# Side-chain swaps in a nanobody against an ADF-H domain protein

The target, an ADF-H domain-containing protein from Chytridiomycetes: MIYMLKHSRKAKSNAALILKIDIQSLTVIKDQFFDDAALADIAEELPDSTPRFLVVSYEMKHRDGRISYPLVGIYYNPTGSSTNNRMLYASTSSHLFQKADITGKVFDVTDPEELTDEWMIQKLEASLTRP

The starting nanobody: QVQLAESGGGLVQAGGSLRLSCAASGRDFSLDMMGWFRQAPGKERDFVAGIIGEVGVTYYADSVKGRFTITRDNYKNTLYLQMDSLKPEDTAVYYCKGVVLPGGGSLPIEVWGQGTLVTVSS

Predicted structure:
Amino acid sequence: MIYMLKHSRKAKSNAALILKIDIQSLTVIKDQFFDDAALADIAEELPDSTPRFLVVSYEMKHRDGRISYPLVGIYYNPTGSSTNNRMLYASTSSHLFQKADITGKVFDVTDPEELTDEWMIQKLEASLTRP
Amino acid sequence: QVQLAESGGGLVQAGGSLRLSCAASGRDFSLDMMGWFRQAPGKERDFVAGIIGEVGVTYYADSVKGRFTITRDNYKNTLYLQMDSLKPEDTAVYYCKGVVLPGGGSLPIEVWGQGTLVTVSS
């Protein structure tokens, strides 16, 4: 799933994959996939009290007219999450995103309302300020 | 490719103890999640215990909490299940599971051992 998202960067607008840890099967599974969605629509699908991992192919329109599709990792950790769930997802998050080759563009979100285009552009521009 | 090999199963009296081992081998692998499942006769394979991430956060099925302990030796790439206070209801084939998160964002790869039989007599 992450491979498809990473290699199908020709997806329109935004594409996103929401992942969760399934203890009963002891693996990471797909919670939901979006092939063309606004960040607000993705945010509406996030649970109130359980963490998730998100991988987003974001359509970024630069000021010079160039369009790019950066792949962004999001660790969603709502304040309503149990201590055990926070520890489980936190201990897995860096390893998961490192294996997915998304290092350097991984951001934390604790409230679904933070997930906006303005927020995303600000975070991506801050990560690209290097020469 | 990762291979898993279980050992340590056998016959034990109720109230007794066993320690299962699961040795992981192969080339260029990293197991991000490991755990134990069991399948009793006529039943589906059920989760027993798991250990996840570099820190090694552990989880247990309710039926084994306080009796079973999962541990991992990262140097030997070996997973253990210490089973204490065994009950006849614990009789099952125990399977080791490993999950590899491959580089480049590929799908998780699940690996299973062949299983080891644990029989708890009353």

Every structure here is computed, and every outcome is inferred from those structures without measurement. Numbering runs sequentially along each chain, with no antibody scheme.

The site joins the target's I21–T27 stretch to a helical face running from M87 to K99. The nanobody's M33 and framework residues F37 and F47 cover the stretch, I52 bridges to the helix, and V55, V57, Y59, D32 and L101 line it. Swaps always name nanobody residues, and each trial is compared with the working design, the best so far.

## Trial 1: D32E and K97T

Would this variant bind better or worse than the working design? Worse, by prediction. D32 in CDR1 hydrogen-bonds to target H95, and K97 in CDR3 to the backbone of target S25. Glutamate lengthens one side chain and threonine shortens the other, possibly upsetting both bonds, but no reliable pose emerges to confirm this.

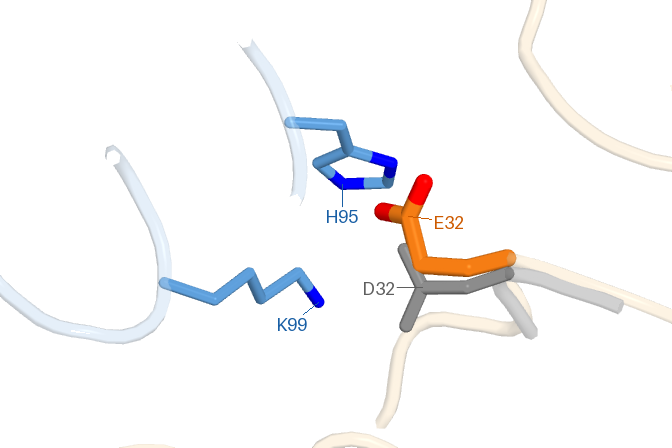
D32E overlaid on the earlier pose near target H95 and K99, with the old side chain gray, the new orange and target residues blue. The close-ups each come from a single predicted structure, whose polar contacts are dashed; the text counts only contacts that most of the models share.

## Trial 2: S30G and D32K

Are these swaps likely to harm binding? Yes, harm is predicted. S30 only grazes target H95, while lysine reverses the charge of D32, that histidine's hydrogen-bond partner. Repulsion from nearby target K99 is conceivable, though the variant's placement is uncertain.

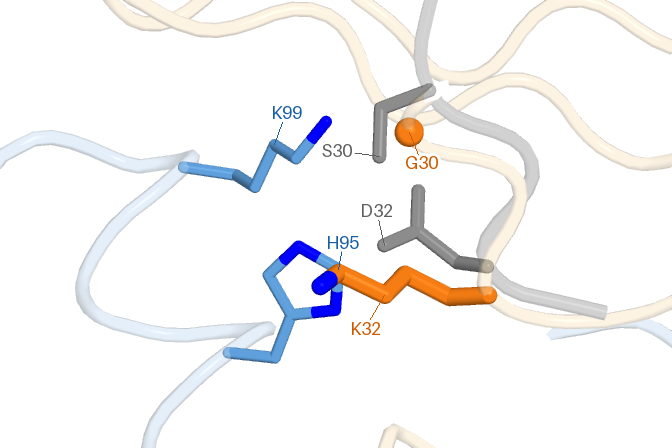
D32K and S30G overlaid on the earlier pose near target H95 and K99.

## Trial 3: G35F and I52F

Should this variant count as a downgrade? Yes, a predicted downgrade. G35 lies just within reach of target L26, and I52 in CDR2 fits against target L26 and L88. Two rings may overcrowd this space; the model finds no convincing complex.

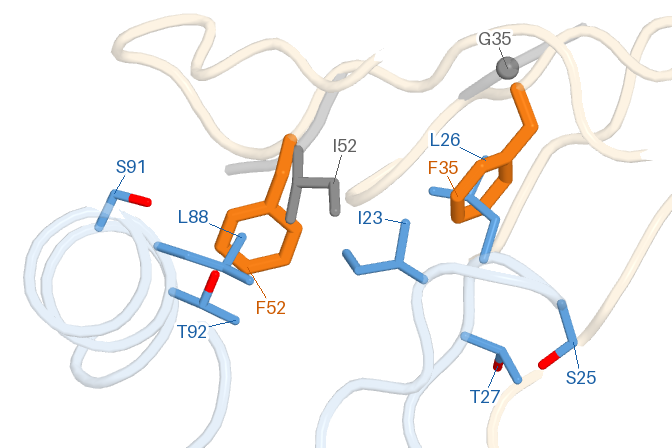
I52F and G35F overlaid on the earlier pose near target L26 and L88.

## Trial 4: S30L, G35N and I52T

Is this variant going to bind worse? Yes, according to the model. Leucine adds bulk near target H95, while asparagine and threonine bring polar groups toward target L26, which probably prefers hydrocarbon neighbors. Without a dependable pose, the cause stays open.

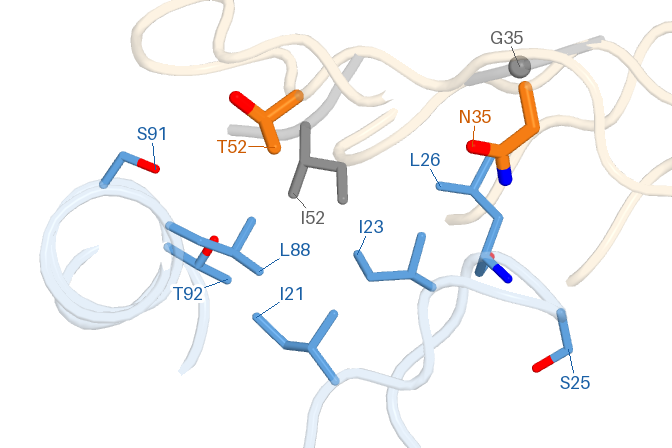
I52T and G35N overlaid on the earlier pose near target L26 and L88.

## Trial 5: G35E, I52F and Y59G

Do these swaps strengthen binding? No, predicted binding weakens. They put a charge near target L26, enlarge I52 and remove the ring that rests on target I23 and L88. Any could contribute, and the resulting pose is unreliable.

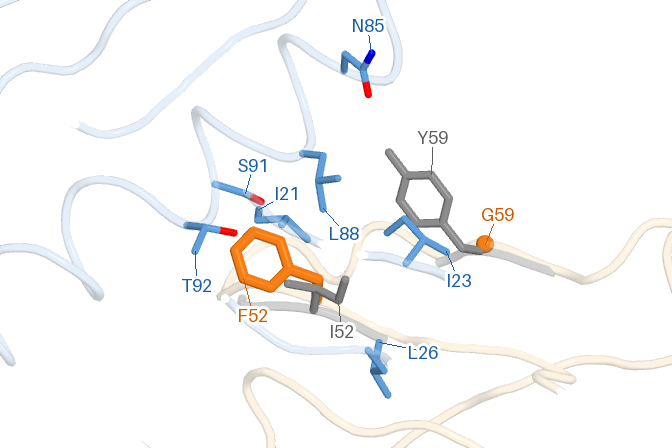
I52F and Y59G overlaid on the earlier pose near target I23, L26 and L88.

## Trial 6: L101F and P108V

Does this variant hold the target as well as before? Yes, and it is predicted to hold far better. In CDR3, L101 touches target L96 and K99; phenylalanine also reaches V28, T92 and H95, apparently filling the space between strand and helix. Position 108 stays peripheral, though losing proline may let the loop resettle.

The nanobody's K97 gains a hydrogen bond to target L26's backbone and L107 meets target L19 and V28, while G104 loses its backbone bond to target K99. Both swaps enter the working design.

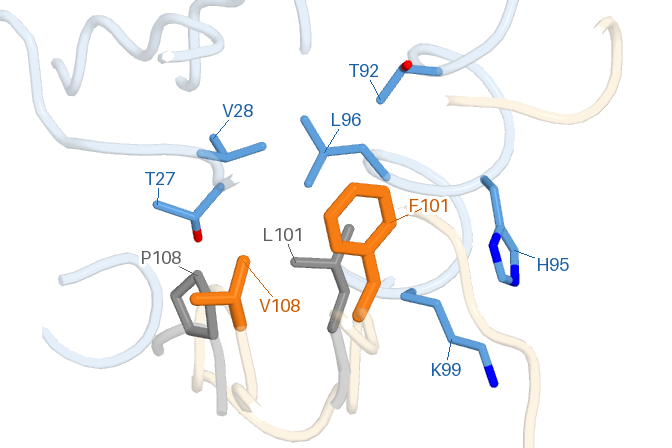
L101F and P108V with target T27, V28, T92, H95, L96 and K99.

## Trial 7: E54P and G104L

Would this variant bind better or worse? The prediction is worse. Proline in CDR2 sits closer against target S91 than glutamate does, while L104 merely brushes target K6 and K99. D32 trades target H95 for S91, and M33 loses target I21. These shifts may outweigh the added CDR3 packing on target L96 and V28.

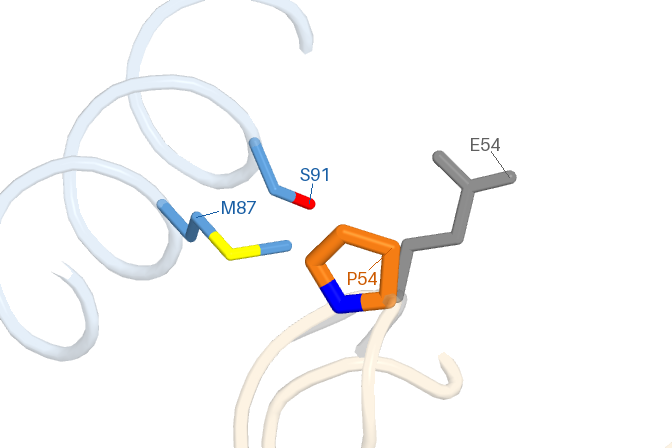
E54P near target M87 and S91, with the old nanobody overlaid on the new pose.

## Trial 8: F29S and V57L

Is this pair likely to be harmful? No, it is predicted to help. V57 in CDR2 touches target M87, and the longer leucine adds L88, plausibly covering more of the helix's hydrophobic face. Position 29 has no steady contact either way, and D32 loses its packing on target H95. Both swaps are kept.

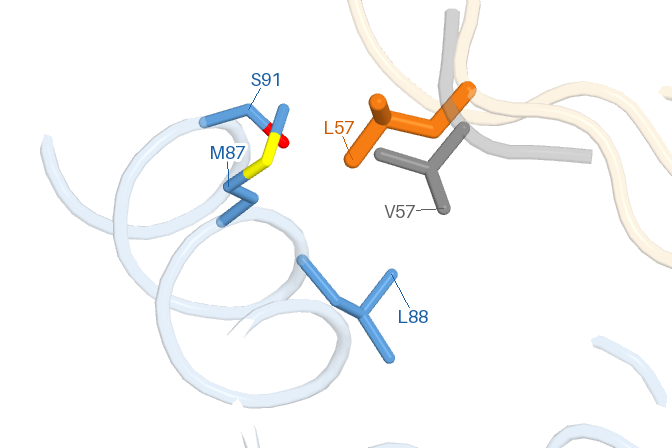
V57L with target M87, L88 and S91.

## Trial 9: M33Y and K97N

Is this variant a downgrade? Yes, a large predicted one. Flexible M33 lies against target L26 and T27, where a rigid ring may not fit. Asparagine probably falls short of the target S25 and L26 backbone that K97 bonds to. No credible pose remains.

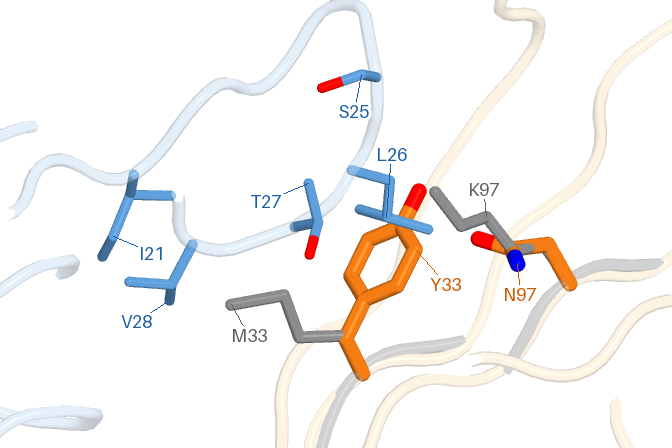
M33Y and K97N overlaid on the earlier pose near target S25, L26 and T27.

## Trial 10: G35N, Y59N and E110R

Will this variant bind worse? Yes, far worse in the model. Asparagines crowd target L26 and replace the ring on target I23 and L88, while arginine displaces E110, a hydrogen-bond partner of target T27. The complex is too uncertain to separate these effects.

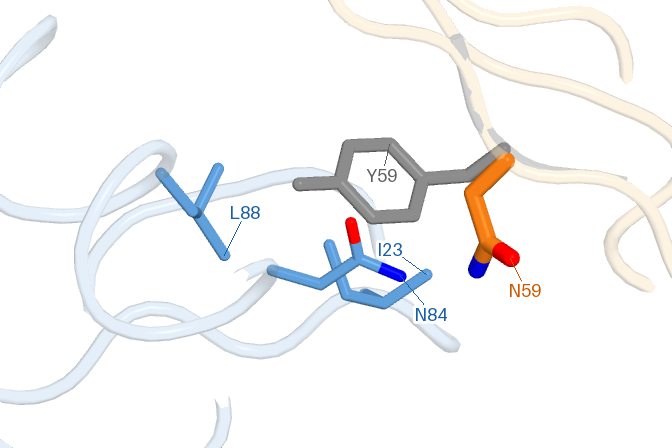
Y59N overlaid on the earlier pose near target I23, N84 and L88.

## Trial 11: L57F and Y59W

Do these swaps strengthen binding? No, predicted binding stays about the same. F57 keeps target M87 and L88, W59 keeps I23 and L88, and both add packing on target N84. This patch seems to accept larger rings without rewarding them, so the working design stands.

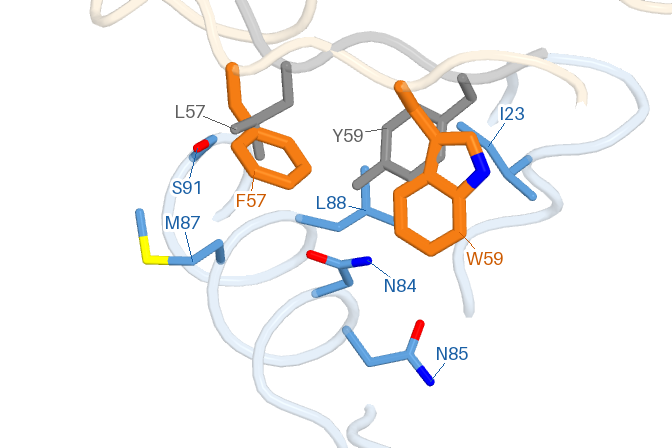
Y59W and L57F with target I23, N84, M87 and L88.

## Trial 12: L57T, F101Y and G105F

Does this variant hold on as well? No, its predicted hold is weaker. Y101 retains phenylalanine's partners, and F105 gains packing on target Y3 and a backbone bond to target M1. However, threonine gives up target M87 and L88, and Y59 also loses L88. Uncovering the helix may be the cost.

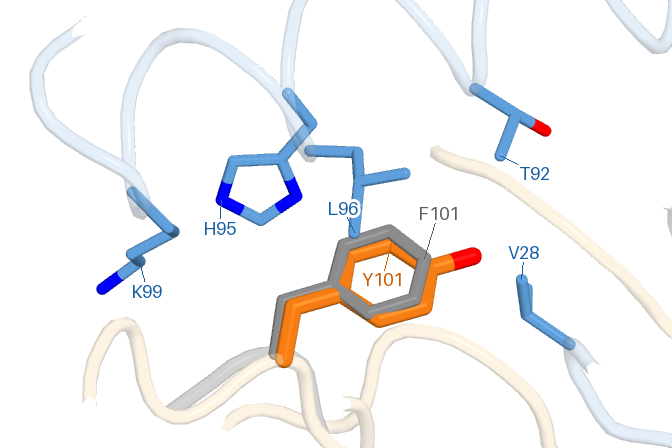
F101Y with target V28, T92, H95, L96 and K99.

## Trial 13: Y59I, K97W and G103D

Would this variant bind better or worse? Far worse, by prediction. Isoleucine offers target I23 and L88 less surface, tryptophan lacks the flexible amine that bonds to the target backbone, and aspartate replaces a glycine skimming target K99. The model cannot place the variant with confidence.

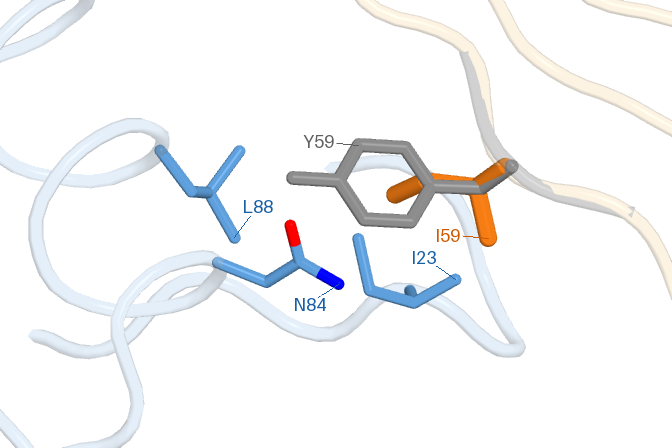
Y59I overlaid on the earlier pose near target I23, N84 and L88.

## Trial 14: V55L, P102A and G104L

Are these swaps likely to hurt? No, a benefit is predicted. The nanobody's V55 has no steady contact by now, whereas leucine reaches target M87 and S91. L104 nestles against the target's I2, V55 and A100, and K97 adds packing on target L26.

Position 102 has no steady contact before or after. Since L104 misses this patch in trial 7, removing proline may help the loop deliver it, though no variant isolates that effect. All three swaps are carried forward.

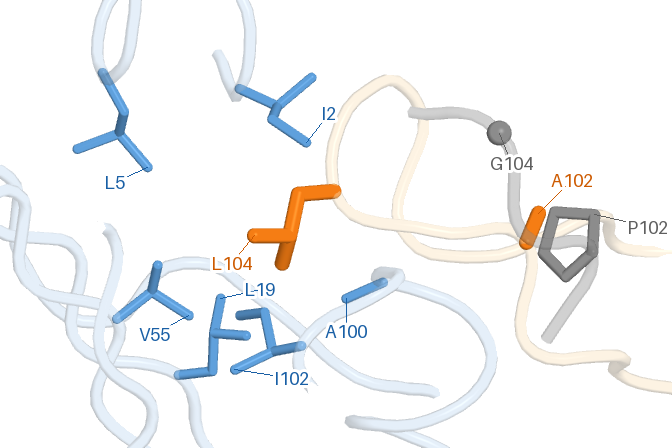
G104L and P102A near target I2, V55 and A100, with the old nanobody overlaid on the new pose.

## Trial 15: G53T and L57S

Should this count as a downgrade? Yes, the model marks it down. T53 makes no steady contact, and S57 exchanges packing on target M87 and L88 for a hydrogen bond to S91. Among other shifts, I52 loses target L26 and L55 loses target M87. As in trial 12, a small polar residue seems a poor substitute at 57.

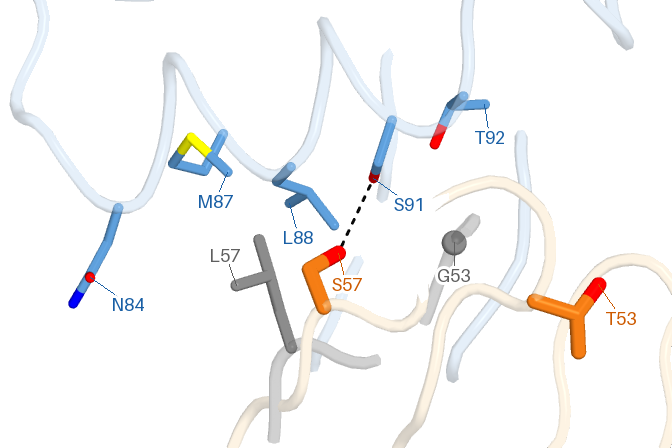
L57S and G53T with target M87, L88, S91 and T92.

## Trial 16: L55F and Y59F

Is this variant going to bind worse? No, about equally in the model. F55 keeps target S91 and trades M87 for A90. F59 stays on target I23 and L88 but loses the packing and hydrogen bond that Y59 now makes with N84. The ring may matter more than its hydroxyl. Neither swap is kept.

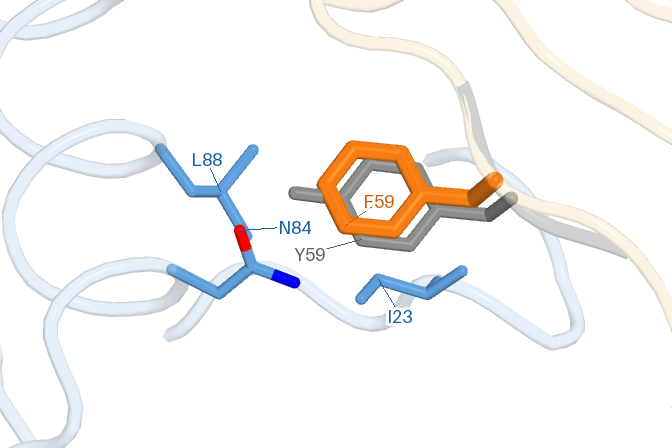
Y59F with target I23, N84 and L88.

## Trial 17: G50P and K97S

Does this pair strengthen binding? No, predicted binding is far weaker. Proline constrains the backbone where G50 grazes target L26, and serine is probably too short to replace K97's bonds to target S25 and L26. No trustworthy pose results.

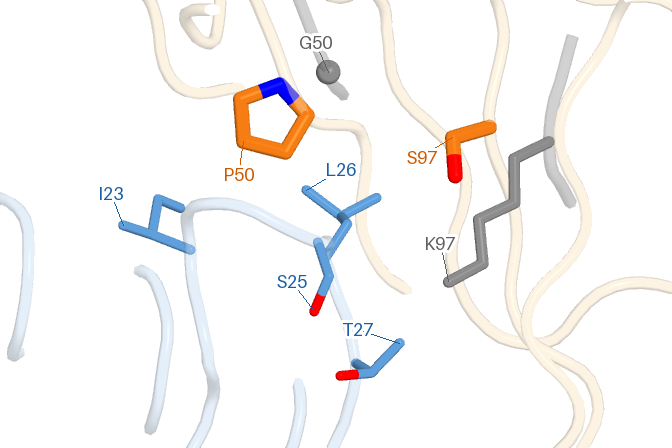
K97S and G50P near target I23, S25, L26 and T27.

## Trial 18: L55K and K97I

Does this variant hold on as well as before? No, it is expected to hold far less well. Lysine brings charge beside target M87, and isoleucine's side chain cannot hydrogen-bond to the backbone of target S25 or L26. Again the pose is unresolved.

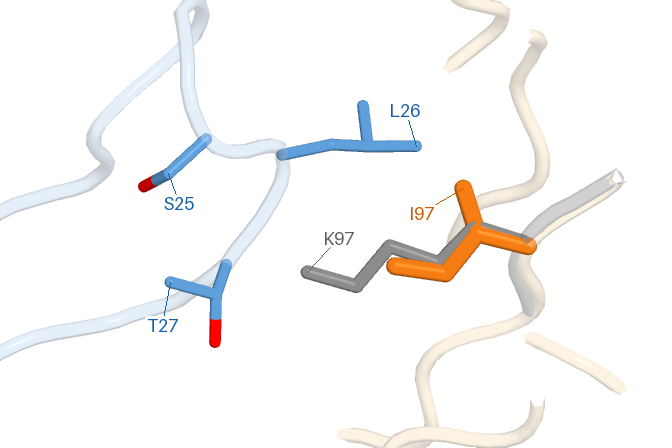
K97I overlaid on the earlier pose near target S25, L26 and T27.

## What this target wants

The best design comes from trial 14 and carries F29S, V55L, V57L, L101F, P102A, G104L and P108V. Its modelled interface is confident, and its predicted binding is far better than the start's.

Its sequence: QVQLAESGGGLVQAGGSLRLSCAASGRDSSLDMMGWFRQAPGKERDFVAGIIGELGLTYYADSVKGRFTITRDNYKNTLYLQMDSLKPEDTAVYYCKGVVFAGLGSLVIEVWGQGTLVTVSS

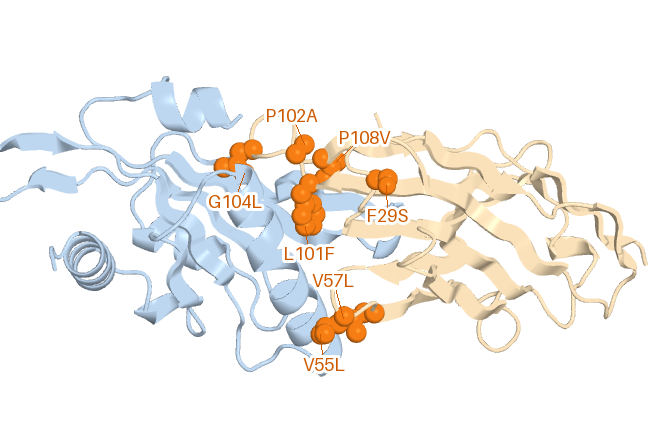
The final complex, with the target pale blue, the nanobody pale orange and changed side chains as orange spheres.

The predictions favor broad hydrophobic coverage: phenylalanine at nanobody position 101 between strand and helix, leucine at 104 against the target's I2, V55 and A100, leucine or phenylalanine at 55 and 57, and an aromatic ring at 59. M33, F37, F47 and I52 complete the cover around target I23–T27.

They also favor keeping the nanobody's polar anchors: D32 to target H95, E110 to target T27, and especially K97 to the target backbone. Every variant replacing K97 loses a reliable pose, although each carries other swaps too. With that same caveat, the predictions argue against replacing G35, G50 or I52 near target L26, putting small polar residues at 57, or removing the ring at 59.